# Reading a nanobody's interface with a PemK/MazF toxin

The starting design is a nanobody whose three CDR loops rest against a type II toxin-antitoxin system toxin of the PemK/MazF family, from Bacillaceae. All structures and changes in binding described here are computed, not measured.

Target sequence: MKPRRVVVISSDDINQNDEFEYILVAPINTIKEQERNKDWYSILKDDEHPIYTYIPNEKFERYVDLSQTASIHKSLLLKKYNKVDQERWCVLEENLLHCLSLGIFEGDAPGD

Starting nanobody: QVQLVESGGGLVQAGGSLRLSCAASGSTSGIYSMGWYRQAPGKQREVVATSRRPRPPRYADSVKGRFTISRDNDKNTVDLQMNNLKPEDTADYYCRANLLGSARDIYSYWGQGTQVTVSS

Computed backbone of the complex, before any changes:
């Protein structure tokens, strides 16, 4: 079994309640050197990628892949790492709402 | 392939208004973001406004409060309402569309541009 880094995207009401056995996660992938000259990387770095969310790191650049969001059993969580910083979390939330076709942000409506 | 056609440019006095429009045609089903960019003579192309739902529209600081972007997903059009125009808004204005083929295949398409001239 090969462990993978994930971000938990379900709410703490579910995550911390033992009556819920499952949580929603998305994988975190490392950006490889040969990918830095690809168009999707430049769009990712500008926060214009609707599925990938850029996660900076001191050693490696990473991204969250919302297209591989899954429900997993809580017992599969092996190790807890650092939280995603708040600014990056806001971008992730925008992408999650995009991937779910939700148009709800306070103070804004779809289109004019 | 996607084609973008801008319209609405022209000459206007300072303090005036213009409305730019851009229509996308062709294989448009994967367009997830549209926006307006501009390039003044001797300067680099800069973002003016972008629209990707559900996030709020984003604007360059120099145009906030004066410009409003709006998008019609059914018609695949994006408009830019430009109010209180200033001579420094003089530029070629370009429509851009980002199309999602797959997560690794993001394509950008550009229109040919429409000139906006703001006289003092």
């Amino acid at each position: 079994m090969k462990p993978r880094r994930v971000v938990v995207i379900s709410s703490d009401d579910i995550n911390q309640n033992d009556e819920f056995e499952y949580i929603l996660v998305a994988p975190i992938n490392t950006i490889k050197e040969q990918e830095r000259n690809k168009d999707w990387y430049s769009i990712l770095k500008d926060d214009e990628h609707p599925i990938y969310t850029y996660i900076p790191n001191e050693k490696f650049e990473r991204y969250v892949d919302l297209s591989q969001t899954a429900s997993i059993h809580k017992s599969l969580l092996l190790k807890k790492y650092n939280k995603v910083d708040q600014e990056r979390w806001c971008v992730l939330e925008e992408n999650l709402l995009h991937c779910l076709s939700l148009g709800i942000f306070e103070g804004d409506a779809p289109g004019d | 392939q996607v084609q973008l056609v801008e319209s609405g440019g022209g000459l206007v006095q300072a303090g005036g208004s213009l409305r730019l429009s851009c229509a996308a045609s062709g294989s448009t089903s994967g367009i997830y973001s549209m926006g307006w960019y501009r390039q003044a003579p001797g300067k680099q192309r800069e973002v003016v406004a972008t629209s990707r739902r559900p996030r709020p529209p984003r604007y360059a600081d120099s145009v906030k409060g004066r410009f409003t972007i709006s998008r019609d997903n059914d018609k695949n059009t994006v408009d830019l309402q430009m109010n209180n125009l200033k001579p420094e808004d003089t530029a070629d204005y370009y429509c851009r569309a980002n199309l999602l083929g797959s997560a690794r295949d993001i394509y950008s398409y550009w229109g040919q541009g429409t000139q906006v001239t703001v006289s003092s």

Residues are numbered sequentially along each chain, without an antibody numbering scheme. The nanobody's CDR3 lies against the target's Trp40, Ile43 and loop residues His49 to Tyr52. CDR2 reaches the target helix carrying Glu94 and His98, while CDR1 touches target Glu48 and Pro50.

Each round mutates the template, meaning the best design so far, and is compared with it.

## 1. Position 104

What happens on changing the binder's arginine 104 to tryptophan? This CDR3 arginine forms a salt bridge with target Glu35, packs against Trp40 and Tyr52, and hydrogen-bonds to Tyr52 and Tyr63.

Predicted binding is weaker, and the template stays. No reliable pose emerges, but a rigid, bulky indole may fit poorly where a flexible, charged chain lay.

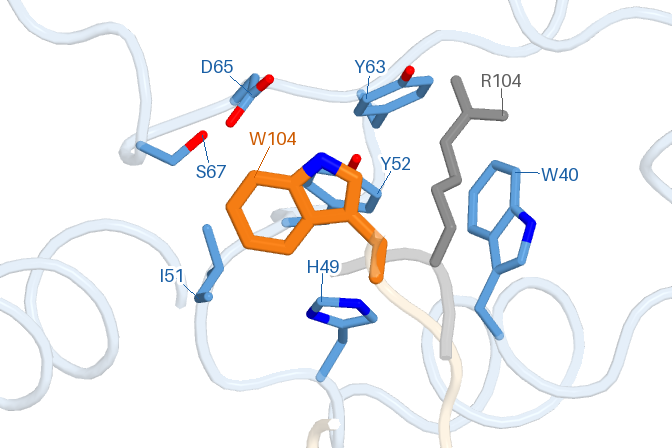
Arginine 104 to tryptophan, overlaid on the template's pose, with the old side chain gray, the new one orange and target Trp40, Tyr52 and Tyr63 blue. The close-ups each come from a single predicted structure, whose polar contacts are dashed; a bond that most other predictions lack is treated as absent in the text.

## 2. Position 103

How does alanine 103 to aspartate fare? This CDR3 alanine rests on target Tyr52, and its backbone hydrogen-bonds to His49.

Predicted affinity is far lower, so the mutation is dropped. The variant cannot be placed with confidence. A carboxylate is probably costly to bury here, especially against an already acidic surface.

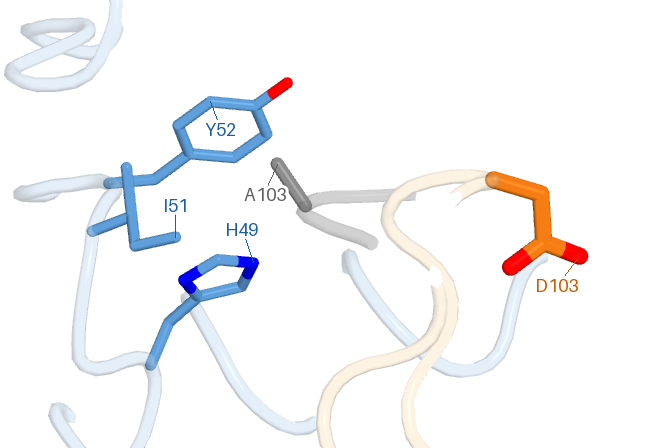
Alanine 103 to aspartate, overlaid on the template's pose, beside target His49, Ile51 and Tyr52.

## 3. Position 57

What follows from proline 57 to threonine? This CDR2 proline makes no lasting contact with the target.

The variant is predicted to bind more tightly and becomes the template. Threonine makes no lasting contact either, so contacts do not explain the gain. Removing proline's backbone constraint may let the loop settle better.

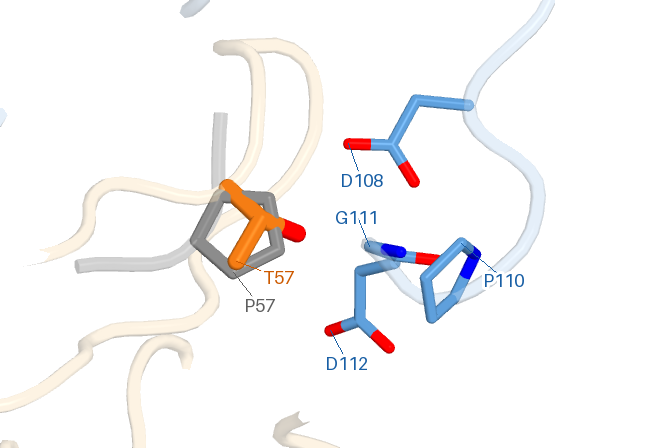
Proline 57 to threonine, with target Asp108, Pro110, Gly111 and Asp112.

## 4. Positions 57, 96, 107 and 108

What comes of combining threonine 57 to isoleucine, arginine 96 to asparagine, tyrosine 107 to leucine and serine 108 to glycine? Thr57 has no stable partner. In CDR3, Arg96 forms a salt bridge with target Asp46, Tyr107 packs against target Asp39, and Ser108 grazes target Ile43.

The combination is far inferior by the score and is discarded. Its pose is uncertain. Losing the salt bridge or loosening the loop with glycine could contribute, but no single mutation can be blamed.

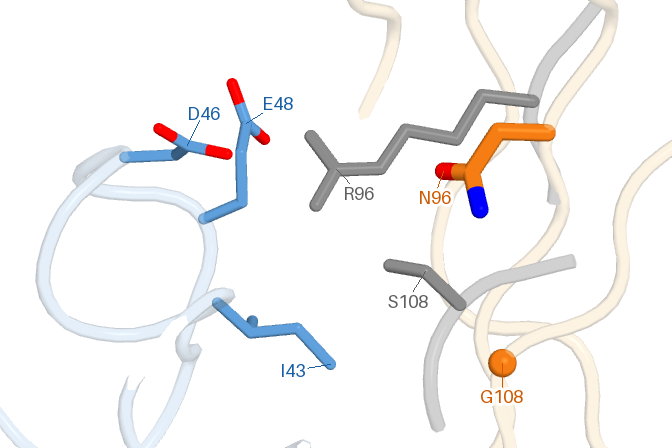
Arginine 96 to asparagine and serine 108 to glycine, with target Ile43, Asp46 and Glu48.

## 5. Position 106

What is the effect of isoleucine 106 to leucine? This CDR3 side chain nestles among target Trp40, Ile43, His49 and Pro50.

Predicted binding is much weaker, and isoleucine stays. Leucine keeps Ile43 and His49 but loses Trp40 and Pro50, while binder Tyr107 leaves target Asp39. New CDR2 hydrogen bonds to target Glu48 and His49 do not compensate. The residues are isomers, so leucine's branch position probably suits this hollow poorly.

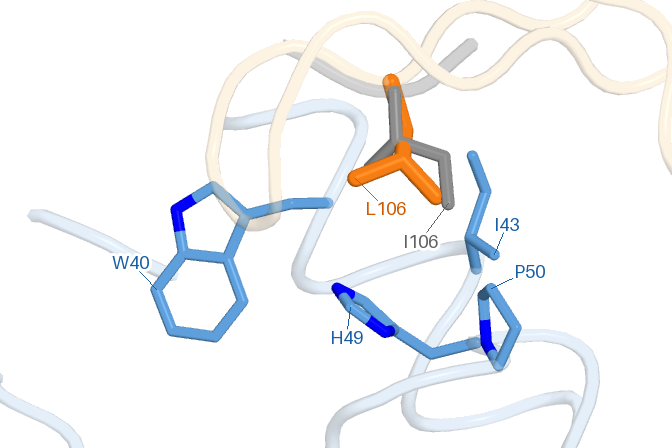
Isoleucine 106 to leucine among target Trp40, Ile43, His49 and Pro50.

## 6. Positions 50, 96, 100 and 104

How does the binder respond to threonine 50 to histidine, arginine 96 to histidine, leucine 100 to methionine and arginine 104 to tryptophan? Thr50, in CDR2, brushes target Glu48. In CDR3, Arg96 pairs with target Asp46, Leu100 lies on target Pro50 and Ile51, and Arg104 engages target Glu35, Trp40, Tyr52 and Tyr63.

This variant is predicted to bind far more weakly and is set aside. It has no dependable pose. Tryptophan 104 was unfavorable alone and probably contributes, but the other effects cannot be separated.

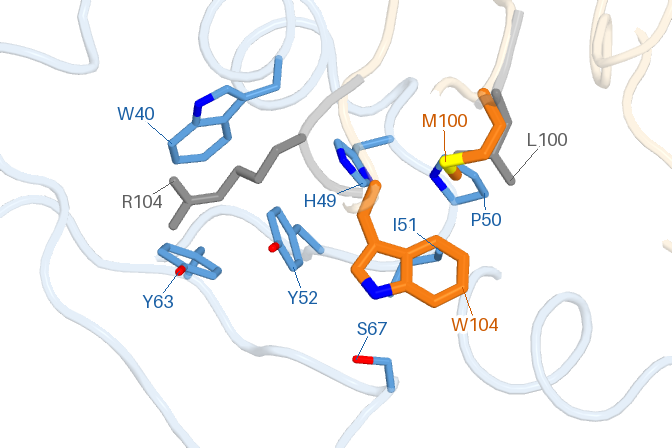
Arginine 104 to tryptophan and leucine 100 to methionine, overlaid on the template's pose, near target Trp40, Pro50, Ile51 and Tyr52.

## 7. Positions 57, 98, 101 and 104

What results from threonine 57 to lysine, asparagine 98 to valine, glycine 101 to leucine and arginine 104 to lysine? Thr57 and CDR3's Gly101 have no persistent contacts. Asn98, also in CDR3, hydrogen-bonds to target Glu48, while Arg104 holds target Glu35, Trp40, Tyr52 and Tyr63.

Predicted affinity is higher, and all four mutations enter the template. The pose shifts. Lys57 skims target Glu106 and Asp108, Val98 packs against target Ile43, and Leu101 remains unengaged. Lys104 keeps the packing on target Trp40 and Tyr52 without arginine's polar bonds.

Elsewhere, binder Thr50 and Arg58 gain hydrogen bonds to target Glu48 and the Asp46 backbone, respectively. Binder Tyr32 loses its bond to Glu48, and binder Arg52 leaves target Pro50 and Asn95. The new hydrophobic contact or the shifted pose may help, but the credit belongs to the set.

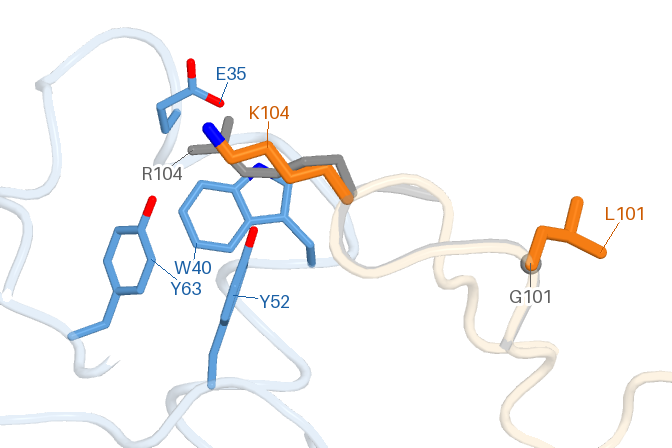
Arginine 104 to lysine and glycine 101 to leucine, with target Glu35, Trp40, Tyr52 and Tyr63.

## 8. Position 108

What does serine 108 to methionine do? The serine's backbone now hydrogen-bonds to target Asp39.

Predicted binding is about the same, so serine stays. Methionine keeps that bond and adds packing against target Asp39, Ser42 and Ile43. Binder Arg52 gains a salt bridge to target Glu48 as binder Ser33 loses its bond there. Extra packing at this edge apparently adds little.

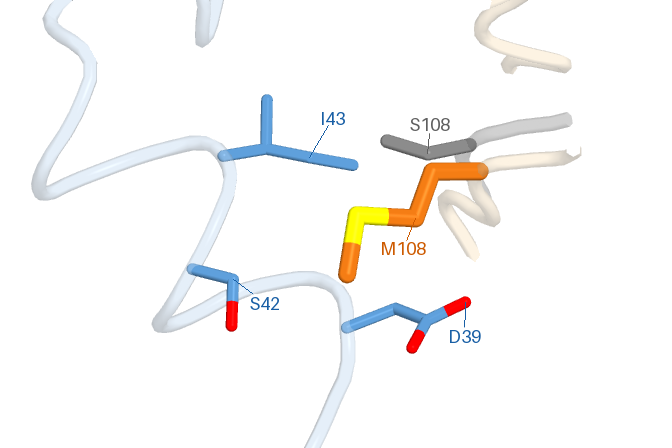
Serine 108 to methionine beside target Asp39, Ser42 and Ile43.

## 9. Position 53

Where does arginine 53 to phenylalanine lead? In the template, this CDR2 arginine only brushes target His98.

Predicted affinity hardly moves, and the template is kept. The ring rests on target Asp108, and binder Tyr37 gains a hydrogen bond to target Glu48. An acidic residue in the target's tail probably offers little to a hydrophobic ring.

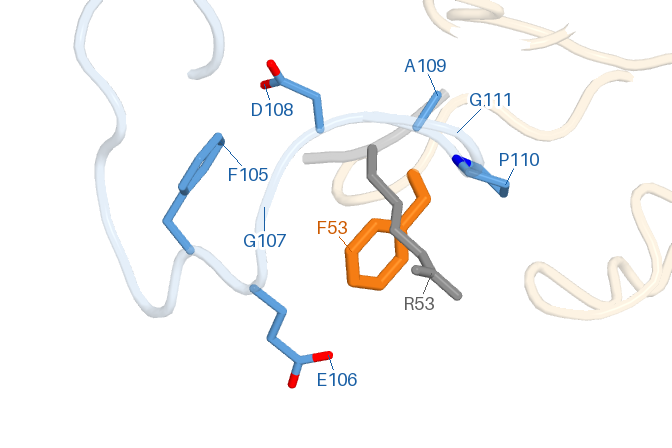
Arginine 53 to phenylalanine, with the target's Phe105 to Gly111 stretch.

## 10. Position 103

What about alanine 103 to threonine? Alanine still packs against target Tyr52 and bonds to His49 through its backbone.

The two are level by the score, and alanine remains. Threonine keeps both contacts, adding packing on target Ile51 and a hydrogen bond to Tyr52. Considered with aspartate, this suggests the site accepts a small neutral side chain but not a negative charge.

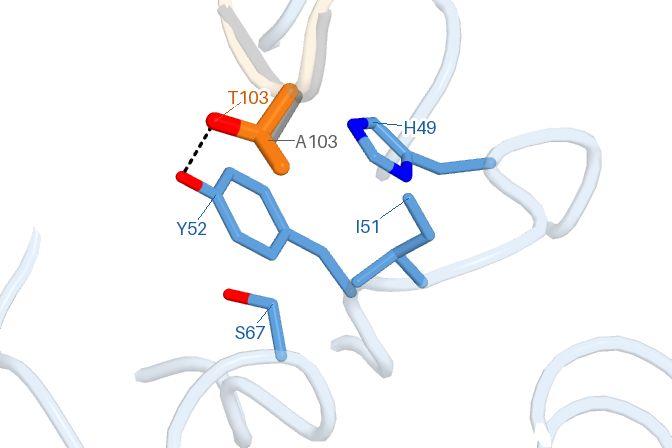
Alanine 103 to threonine beside target His49, Ile51 and Tyr52.

## 11. Position 106

How does isoleucine 106 to methionine compare? Isoleucine currently contacts target Trp40, Ile43 and His49.

Predicted binding is essentially unchanged, so isoleucine is retained. Methionine holds those contacts and reaches target Pro50. Binder Lys104 picks up target Glu35 and Tyr63, while binder Tyr107 loses Asp39. An unbranched chain can probably bend to stay on Trp40, which leucine lost in an earlier template.

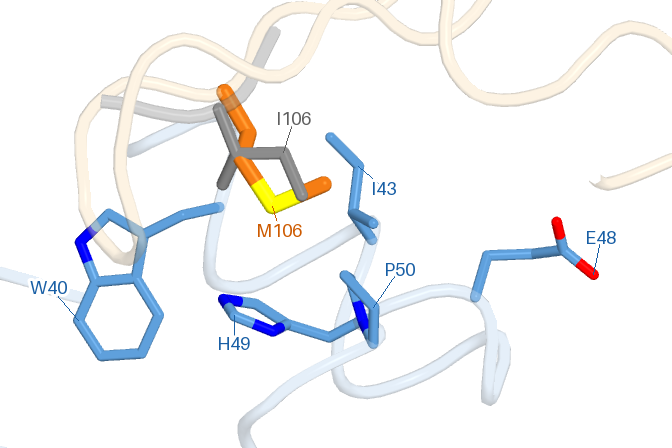
Methionine replacing isoleucine 106 among target Trp40, Ile43, His49 and Pro50.

## 12. Position 55

What happens with arginine 55 to glycine? This CDR2 arginine currently hydrogen-bonds to target Asn95 and packs against His98.

The variant is predicted to bind about as well and is not adopted. Glycine has no stable contact, but binder Arg52 takes over target Asn95. Binder Tyr37 and Val98 engage target Glu48 as Thr50 lets go, and binder Arg58 loses Asp46. Neighbors seem able to compensate for the missing side chain.

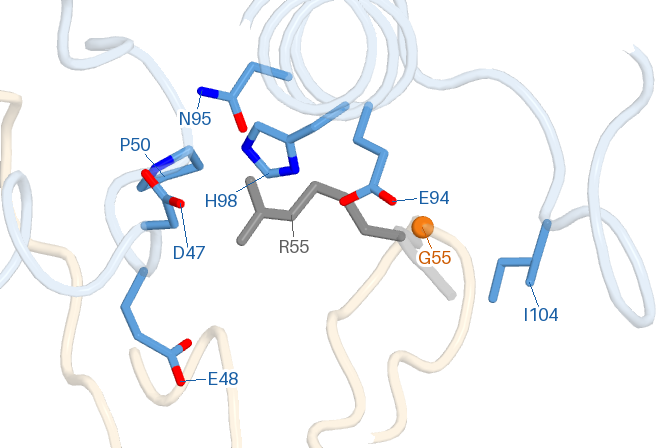
Arginine 55 to glycine, with target Glu48, Glu94, Asn95 and His98.

## 13. Position 32

What is the result of tyrosine 32 to threonine? This CDR1 ring lies against target Pro50 and His98.

Predicted binding is stronger, making this the new template. Threonine only skims those residues. However, binder Arg52 regains target Pro50 and Asn95, and binder Arg55 bonds to the target's Asp47 backbone, although Arg58 loses its links to Asp46 and Glu48. The smaller residue may give CDR2 room to seat itself.

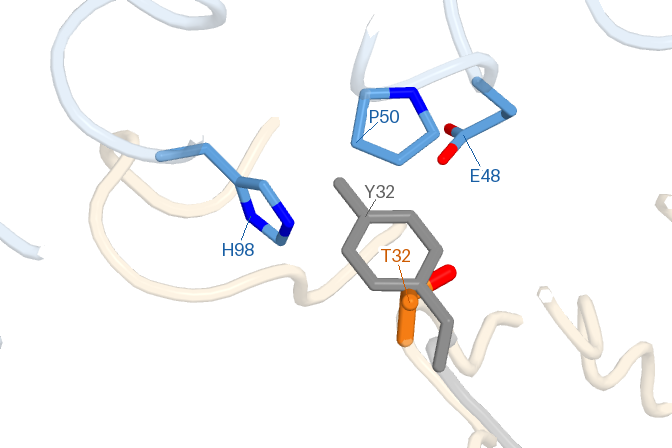
Tyrosine 32 to threonine near target Glu48, Pro50 and His98.

## 14. Positions 55, 100, 103 and 104

How do arginine 55 to histidine, leucine 100 to isoleucine, alanine 103 to serine and lysine 104 to valine perform together? Arg55 now forms a salt bridge with target Glu48, bonds to the Asp47 backbone and packs against Glu94. Leu100 touches target Pro50, Ala103 target His49 and Tyr52, and Lys104 target Trp40 and Tyr52.

Predicted affinity is lower, and the template stands. His55 contacts target Glu94 and Leu97 but gives up the salt bridge, and Val104 reaches only target Trp40. Ile100 adds target Ile51, Ser103 adds a hydrogen bond to target Tyr52, and contacts around target Glu48 reshuffle. Lost positive charge and shorter reach are plausible causes, though neither is isolated.

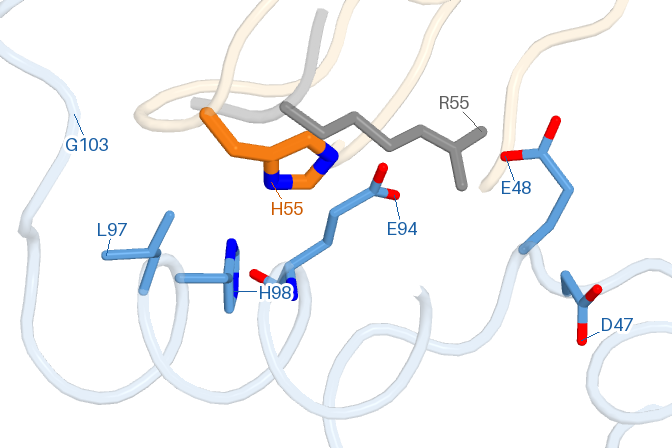
Arginine 55 to histidine, with target Asp47, Glu48, Glu94 and Leu97.

## 15. Position 96

What follows from arginine 96 to leucine? The arginine forms a salt bridge with target Asp46.

The variant is inferior by the score, so arginine stays. Leucine finds no lasting partner. The charge pair probably matters, which also fits the unfavorable combinations that placed asparagine or histidine here.

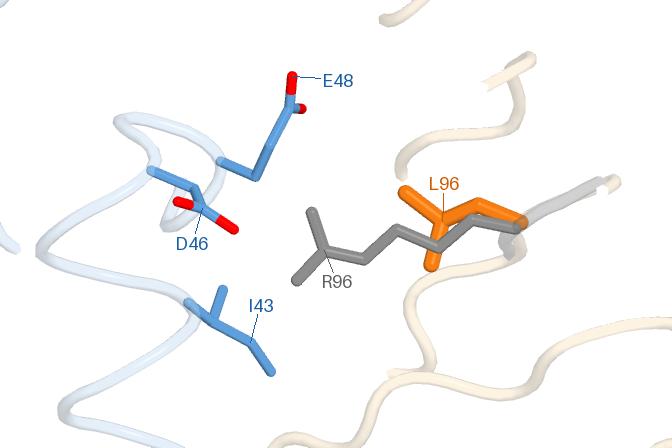
Arginine 96 to leucine near target Ile43, Asp46 and Glu48.

## 16. Position 53

What does arginine 53 to serine change? In this template, the arginine's backbone hydrogen-bonds to target His98.

Predicted binding stays about the same, and arginine is kept. Serine makes only glancing contact with His98. Since phenylalanine was also tolerated, side-chain identity seems to matter little here.

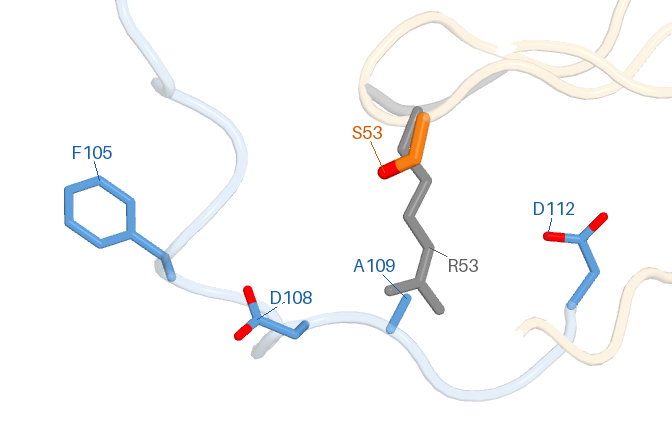
Arginine 53 to serine, with target Phe105, Asp108, Ala109 and Asp112.

## What this target wants from a binder

The best design is the template from round 13. It carries tyrosine 32 to threonine, proline 57 to lysine (by way of threonine), asparagine 98 to valine, glycine 101 to leucine and arginine 104 to lysine. It is predicted to bind far more tightly than the start, with moderate confidence in the modelled interface.

Final nanobody: QVQLVESGGGLVQAGGSLRLSCAASGSTSGITSMGWYRQAPGKQREVVATSRRPRPKRYADSVKGRFTISRDNDKNTVDLQMNNLKPEDTADYYCRAVLLLSAKDIYSYWGQGTQVTVSS

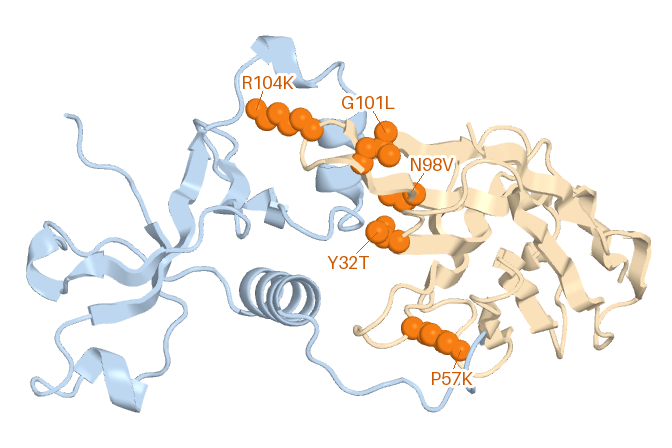
The final complex, with the target pale blue, the binder pale orange and side chains that differ from the start as orange spheres.

The predictions favor a CDR3 fitted to the target's Trp40, Ile43, His49 and Tyr52. That means isoleucine or methionine at binder position 106, a small neutral residue at 103, and a long, flexible lysine or arginine at 104. Binder Val98 and Leu100 add packing on target Ile43 and Pro50, though neither was tested alone.

Positive charge suits the acidic surroundings, most clearly binder Arg96 opposite target Asp46. In CDR2, Arg55 and Arg58 pair with target Glu48 and Glu94, although Arg55 was dispensable in an earlier template. Binder Pro54, never varied, sits against target Leu97, His98 and Leu102. The predictions also prefer threonine to tyrosine at binder position 32 and to proline at 57, while 53 and 108 appear tolerant.

They disfavor aspartate at binder position 103, tryptophan at 104, leucine at 106 and the loss of arginine at 96. Added contacts alone do not reliably strengthen predicted binding.